Designing a nanobody against a Sphingobium oxidoreductase

The surface this nanobody covers is made mostly of loops, with stretches of helix and strand, on an oxidoreductase from Sphingobium. Every structure and binding outcome here comes from computation, and none has been measured.

Target sequence: MLAIERRLLMPVIDMEARPVSDTWIDGALDHRIAAEPLVVPIATLVVLSPGEVEEARPIGVRVTPGAEIERLFAMVDHLDLIVIEFPSFRDGRGFTLATTLRGRHRFTGDLRASGQVLPDQFAALCACGFSTIETSASHPPEQWQRALAATGATDRSAGPLLKRLLTRSDTAQQEMLHLPTEAGEPG

Starting nanobody: QVQLQESGGGLVQAGGSLRLSCAASERTFNKYSVGWFRQAPGREREFLAQINGGGTLMYYAESVKDRTTISRDNAKNTVYLEMNNLNADDTGIYFCAAGRRPNRLKVDDYDYWGQGTQVTVSS

The two are predicted to dock like this:
Amino acid sequence: MLAIERRLLMPVIDMEARPVSDTWIDGALDHRIAAEPLVVPIATLVVLSPGEVEEARPIGVRVTPGAEIERLFAMVDHLDLIVIEFPSFRDGRGFTLATTLRGRHRFTGDLRASGQVLPDQFAALCACGFSTIETSASHPPEQWQRALAATGATDRSAGPLLKRLLTRSDTAQQEMLHLPTEAGEPG
Amino acid sequence: QVQLQESGGGLVQAGGSLRLSCAASERTFNKYSVGWFRQAPGREREFLAQINGGGTLMYYAESVKDRTTISRDNAKNTVYLEMNNLNADDTGIYFCAAGRRPNRLKVDDYDYWGQGTQVTVSS
């Protein structure tokens, strides 16, 4: 029951939809496990001293947007990975959390999206500062690769098209459904 | 302020291997993602590899991923690039660069650059 099923590997991709070598292990923190790159719940992390956190590096935290956010902000300088769990693809709080971590709190580590995320959200995830995505059986890396290719259909580069899709005031970011004509790319 | 110094360049035989080092002067180097780039004569800088601050996330350019390893030793404030099976197309100046975010792989995403080290591959 402990984190064993999480090791039935969901590929992690970068923001160019390439699989990455990921060595992070979900689990309970042990004071003696300083060498392993461990991802823990925020409640586990907040009971540690700064020295204990530094000894445990590389260390990451898995968080859902909610009541523990202020404790997370106090810890960002000590973390190498923050995994934001999206409880629903209609829940926009993960995007807001990501932009806050990158901007106000200047988090420089790996910011990872996990849970209920869809490939058509790829550009928005990139804009908010995510650097990796835990894929799922429902949306394997191939779907993310196709979504990235579709946004680059202009052949210019992902940059200009990506910037156009990354405007945060775009209402399409708030909707799970995308208009077919939103494919302002001809195809 | 981060000052970067590359070392380990020089003349290498084709088919040989290379280990470059990027050493930093700073106390916060372990928070930076570090990238390696190379520049052949008359060409633009080409991304090769990046490692994040904690050493847990590595990115590689497709052209070199099968023969390249990036690593870091934060106790020594040093990032390493190992390349095997070198050929003449690997000749150029190799630069390390430090940036604030992982998965930002373009030249403009890096705030600090070393002066570069020459690698020449002879056949």

Residues are numbered sequentially along each chain, without an antibody numbering scheme. Mutations are always in the nanobody, and each step is compared with the working design, the best so far.

1. The starting nanobody has no reliable pose, so its contacts are unknown. What do Lys31Arg in CDR1 and Gly54Ala in CDR2 do to the predicted strength of the complex? They strengthen it greatly, giving a new working design. Arg31 forms a salt bridge with the target's Glu54 and hydrogen bonds with Asp77 and Thr108, despite the positive Arg57 nearby. Ala54 rests against the target's Asp80. Arginine's broad charged tip plausibly suits this acidic patch, though either mutation could be responsible.

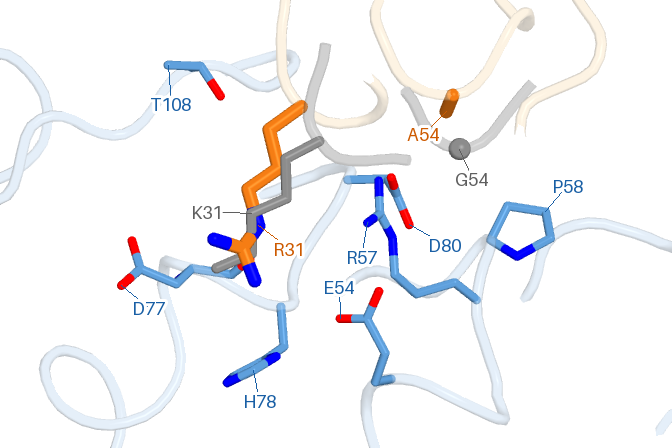
Lys31Arg and Gly54Ala near the target's Glu54, Asp77 and Asp80, with old side chains gray, new ones orange and target residues blue. Only one of the repeated predictions is pictured each time, with dashes for its possible hydrogen bonds; the text goes by what most predictions agree on, which may be fewer bonds.

2. CDR3 residues Leu105, Val107 and Asp108 make no lasting target contact. Can you tell whether Leu105Phe, Val107Pro and Asp108Lys improve or worsen predicted binding? They worsen it sharply, leaving no dependable pose. Lost contacts cannot explain this; proline or the charge reversal may distort the loop.

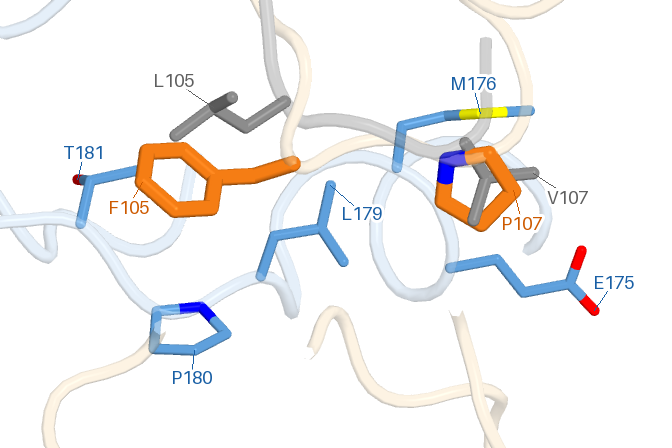
Leu105Phe and Val107Pro, with the target's Glu175, Met176 and Leu179.

3. Do Leu105Ala and Asp108His, at two of those same noncontacting positions, improve modelled binding, or are they a liability? They are a serious liability, and the pose becomes uncertain. One or both original residues may support CDR3's shape.

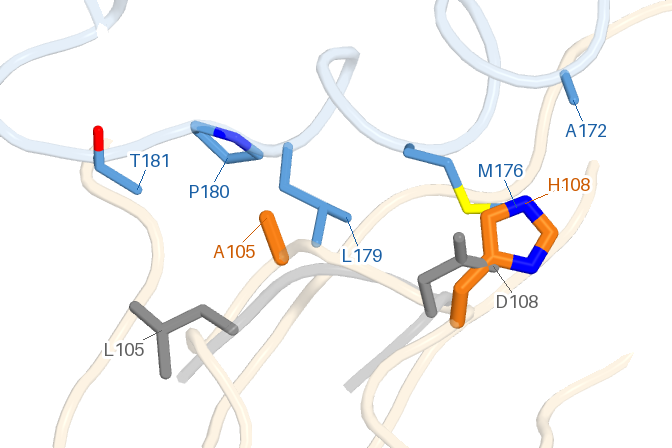
Leu105Ala and Asp108His, with the target's Ala172, Met176 and Leu179.

4. Arg31 bonds with the target's Glu54, Asp77 and Thr108. What does Arg31Asn do to the computed strength of the complex? It weakens it greatly, and no convincing pose remains. Short, neutral asparagine cannot form the salt bridge, which probably anchors CDR1.

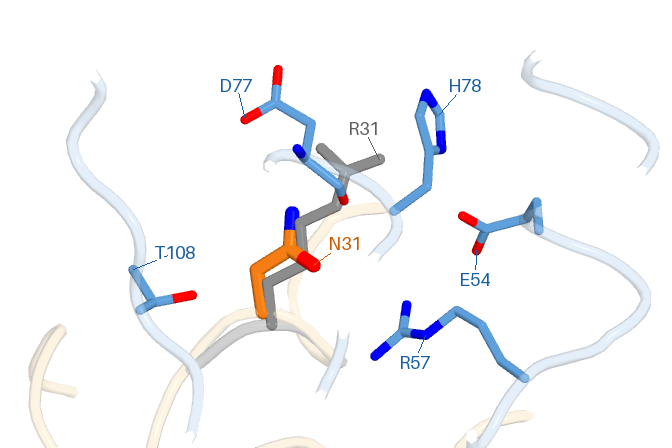
Arg31Asn, with the target's Glu54, Arg57, Asp77 and Thr108.

5. Tyr59 in CDR2 lies against the target's Asp14. Is Tyr59Met expected to improve or worsen binding? It worsens it severely, and the model finds no settled placement. Flexible methionine lacks the ring and hydroxyl that may suit this polar edge.

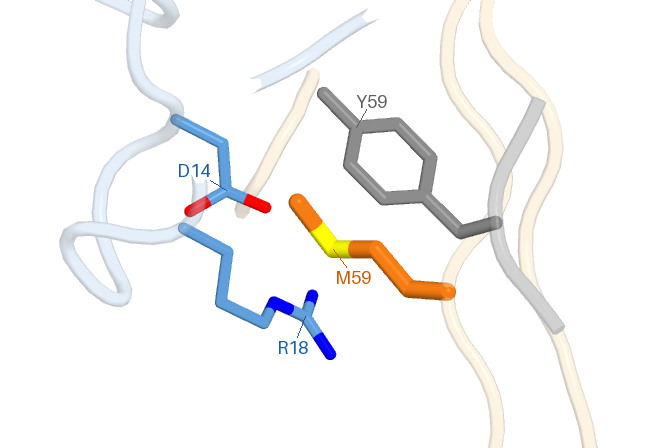
Tyr59Met, with the target's Asp14 and Arg18.

6. Asp108 has no stable contact with the target. Does Asp108Ser improve predicted binding, or is it a liability? It is a liability. Ser108 makes no stable contact either, but the nanobody shifts and its Leu57 leaves the target's Val20. The effect seems indirect, perhaps through loop shape.

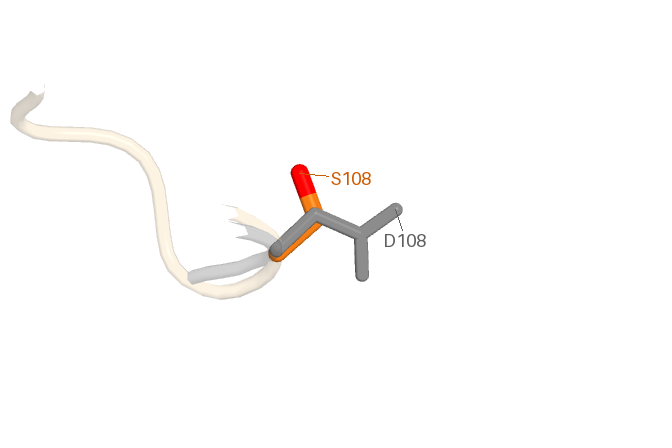
Asp108Ser, with no target residue near enough to draw.

7. In CDR3, Asn103 grazes the target's Asp14, Met15, Arg18 and Ser131, while Val107 holds no contact. What do Asn103Tyr and Val107Leu do to the modelled complex? They weaken it drastically, leaving its arrangement uncertain. Tyrosine may be too bulky here, but neither mutation is tested alone.

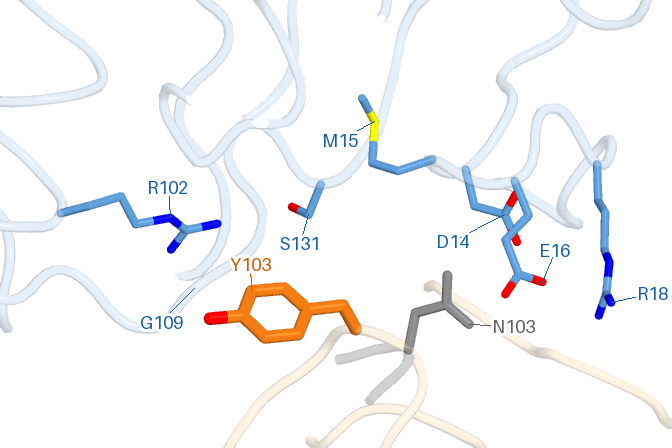
Asn103Tyr, with the target's Asp14, Met15, Arg18 and Ser131.

8. Arg101 in CDR3 presses against the target's Arg102, which is also positive. Does Arg101Leu improve or worsen computed binding? It improves it greatly and joins the working design. Leu101 nestles against the target's Arg102, Leu162 and Leu166. The pose shifts, bringing Arg31 against the target's His78, and Arg100 to its Thr108 and Leu166. Exchanging charge repulsion for hydrophobic packing is the likely benefit.

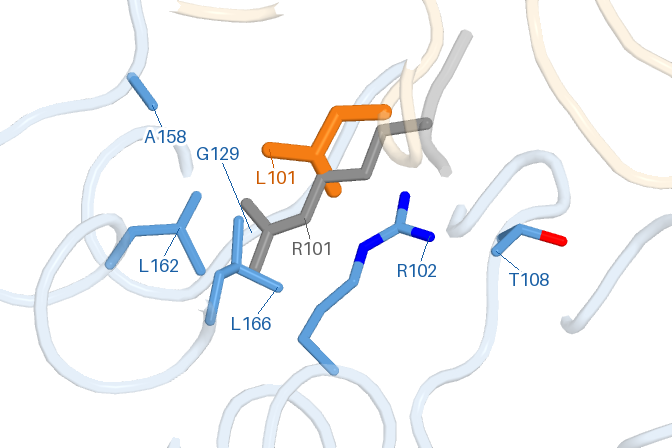
Arg101Leu, with the target's Arg102, Leu162 and Leu166.

9. In CDR3, Arg100 touches the target's positive Arg106, along with Thr108 and Leu166, and hydrogen bonds to Leu166's backbone. Lys106 meets the target's Asp155. Do Arg100Phe and Lys106Gly improve predicted binding, or are they a liability? They are a liability. Phe100 keeps the packing without the hydrogen bond, and Gly106 only brushes the target's Ser157. Arg31 also leaves the target's His78, and Asn103 its Met15. These losses may outweigh the relief from repulsion.

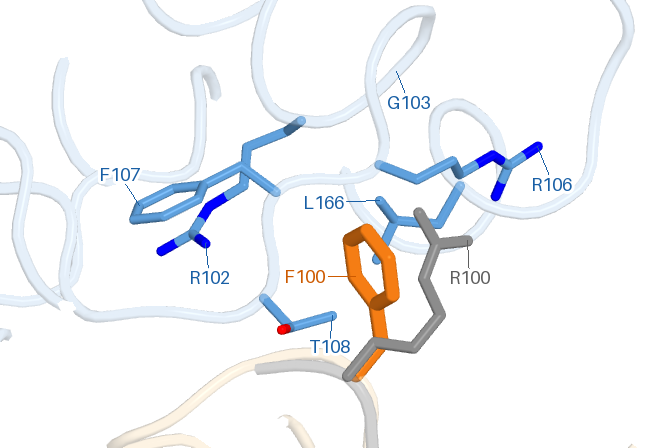
Arg100Phe, with the target's Arg106, Thr108 and Leu166.

10. Arg100 still has those contacts in the working design. What does Arg100Phe alone do to the predicted strength of the complex? It weakens it. Yet the ring additionally reaches the target's Arg102 and Phe107, while Tyr32 meets its Thr108 and Asn103 bonds to its Ser131 backbone. The lost bond to Leu166 may matter, but the contacts do not fully explain the decline.

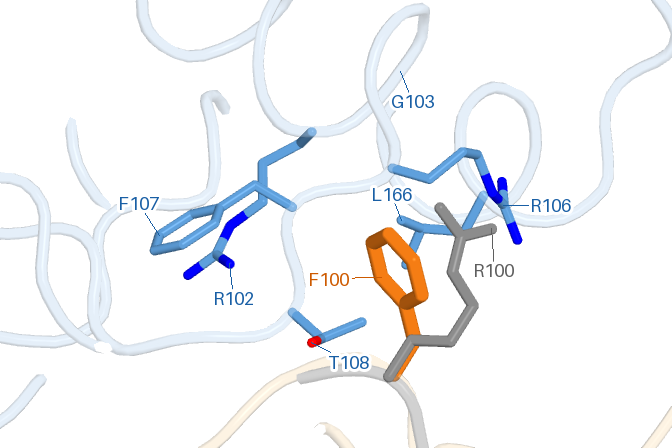
Arg100Phe, with the target's Arg102, Arg106, Phe107 and Leu166.

11. Tyr32 in CDR1 has no regular contact, Asn103 rests on the target's Met15 and Ser131, and Arg100 is as before. Do Tyr32Arg, Arg100Phe and Asn103Gly improve or worsen modelled binding? They improve it, and all three are carried forward. Phe100 packs as in step 10, Arg32 skims the target's Thr108, and Gly103 holds no contact. Asn30 gains hydrogen bonds to the target's Arg57, though Leu57 loses its contact with Asp110 and Arg104 its bond to Phe130. Since Phe100 alone fares worse, the gain apparently needs one or both companions, perhaps to reseat the loops.

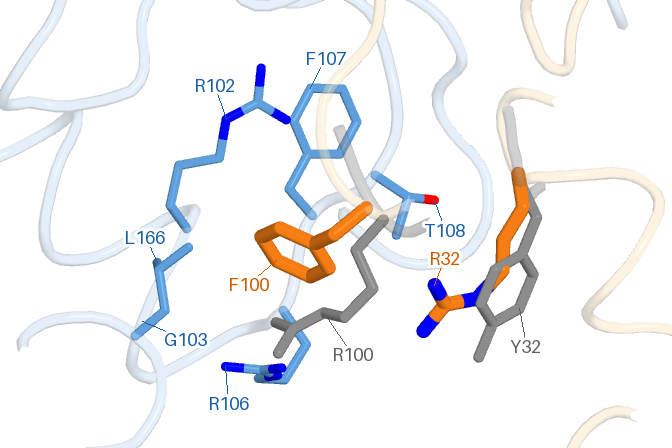
Arg100Phe and Tyr32Arg, with the target's Arg102, Arg106, Phe107 and Thr108.

12. Asn30 bonds to the target's Arg57, Arg31 now pairs with both its Glu54 and Asp80, and Val107 remains out of steady contact. Are Asn30Asp, Arg31Asn and Val107Lys expected to improve binding, or are they a liability? They are a major liability. Asp30 and Asn31 bond through their backbones to the target's Thr108, Asn31 also bonds to Arg57, and Lys107 finds no partner. Losing the salt bridges probably contributes, consistent with step 4.

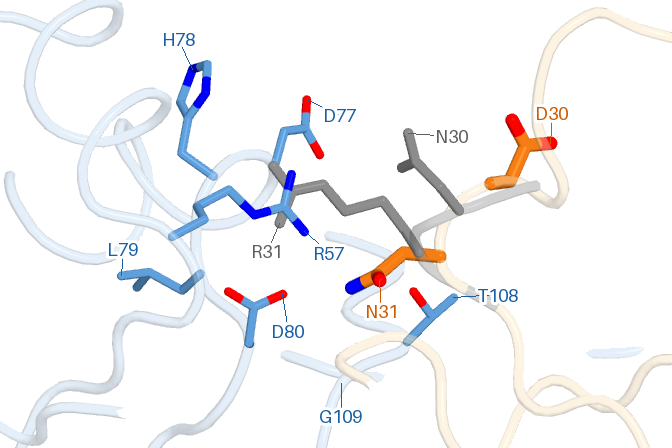
Arg31Asn and Asn30Asp, with the target's Arg57, Asp80 and Thr108.

13. Leu57 in CDR2 sits on the target's Val20. What does Leu57Phe do to the computed strength of the complex? It weakens it greatly. The nanobody adopts a different pose, with Phe57 against the target's Thr99, Arg102, Gly103, Cys128 and Gly129. The ring may not fit where leucine does.

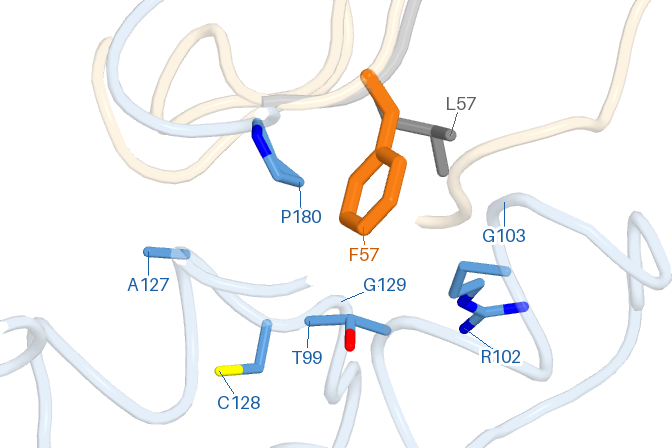
Leu57Phe, with the target's Thr99, Arg102, Cys128 and Gly129.

14. Arg32 only lightly touches the target's Thr108. Can you tell whether Arg32Asp improves or worsens predicted binding? It worsens it sharply. Asp32 makes no lasting contact, and Asn30 and Arg31 both lose the target's Arg57, although Leu57 gains contact with its Asp110 and Thr132. A negative charge here may unsettle CDR1.

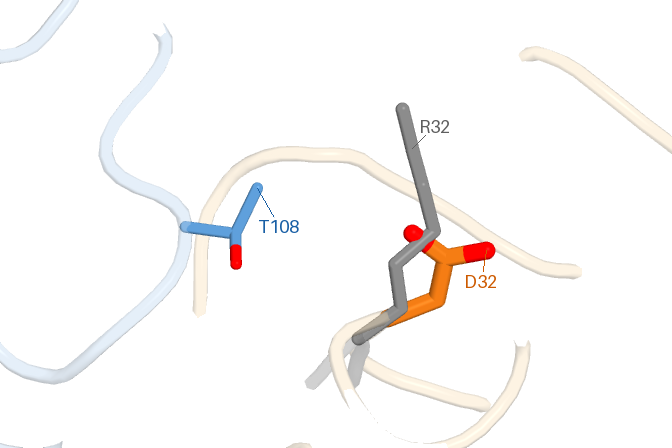
Arg32Asp, with the target's Thr108.

15. In CDR2, Gly53 grazes the target's Arg57, while Tyr59 hydrogen bonds to its Asp14 and lies against Asp14 and Arg18. Do Gly53Trp and Tyr59Asn improve modelled binding, or are they a liability? They are a severe liability, with no trustworthy pose. Tryptophan may crowd the interface, and losing tyrosine is costly in step 5 too, but the effects cannot be separated.

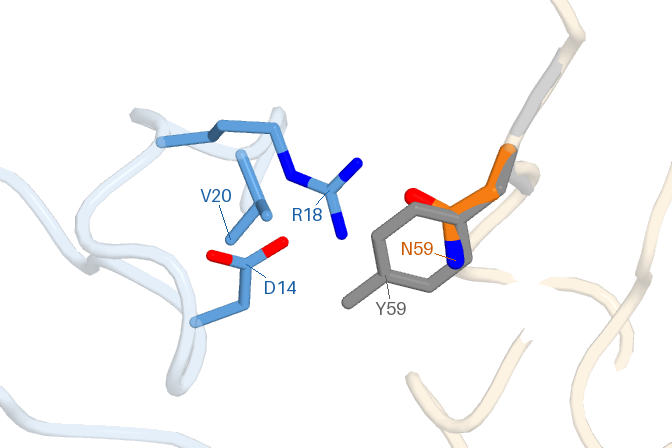
Tyr59Asn, with the target's Asp14, Arg18 and Val20.

16. Arg31 holds the target's Glu54, Asp77 and Asp80, while Asp108 has no steady partner. What do Arg31Ile and Asp108Ser do to the predicted strength of the complex? They weaken it greatly. Ile31 merely brushes the target's Thr108, and Ser108 remains unengaged. The pose shifts: Asn30 loses the target's Arg57 and Phe100 its Phe107, though Arg104 regains its bond to Phe130. Both mutations may contribute, since isoleucine cannot form salt bridges and Ser108 alone is unfavorable in step 6.

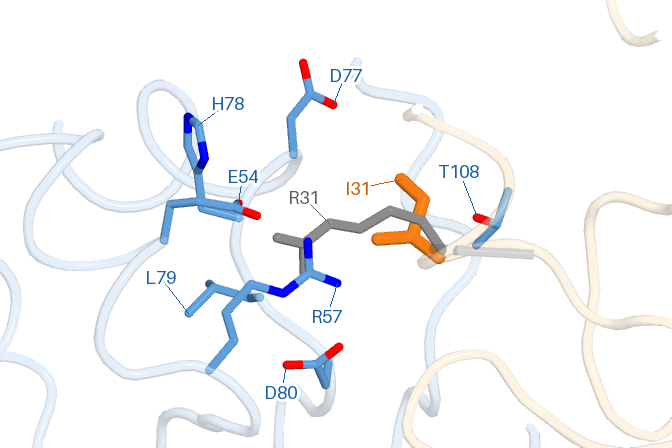
Arg31Ile, with the target's Glu54, Asp77, Asp80 and Thr108.

The best design comes from step 11 and carries Lys31Arg, Tyr32Arg, Gly54Ala, Arg100Phe, Arg101Leu and Asn103Gly. Its predicted binding is far better than the start's, and its interface is modelled with confidence.

Final nanobody: QVQLQESGGGLVQAGGSLRLSCAASERTFNRRSVGWFRQAPGREREFLAQINGAGTLMYYAESVKDRTTISRDNAKNTVYLEMNNLNADDTGIYFCAAGFLPGRLKVDDYDYWGQGTQVTVSS

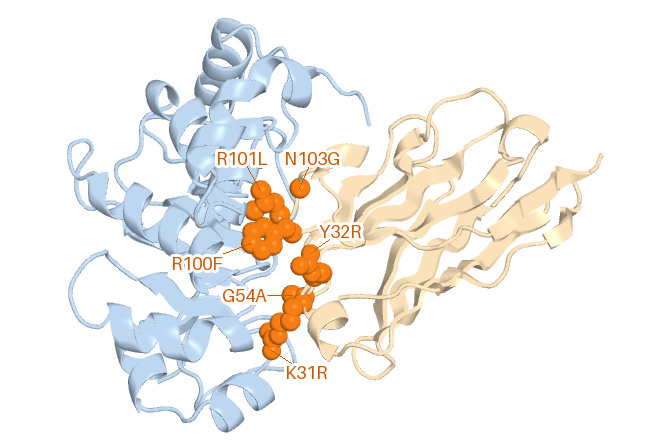
The final complex, with the target pale blue, the nanobody pale orange and side chains that differ from the start as orange spheres.

The predictions favor a long, positive arginine at nanobody position 31, facing the target's Glu54 and Asp80, with Asn30 hydrogen bonding to its Arg57. At 101 they favor hydrophobic leucine against the target's Arg102 and Leu162. Phenylalanine at 100 covers the target's Arg106, Phe107 and Leu166, but is favored only in the design that also has Arg32 and Gly103. In CDR2 they favor small residues at 53 and 54, leucine at 57 against the target's Val20, and tyrosine at 59 against its Asp14 and Arg18.

They disfavor removing the charge at 31, an acid at 32, a ring at 57 and a positive side chain at 101. They also favor leaving Leu105 through Asp108 alone: despite their sparse target contacts, every variant that alters them is predicted to bind less well.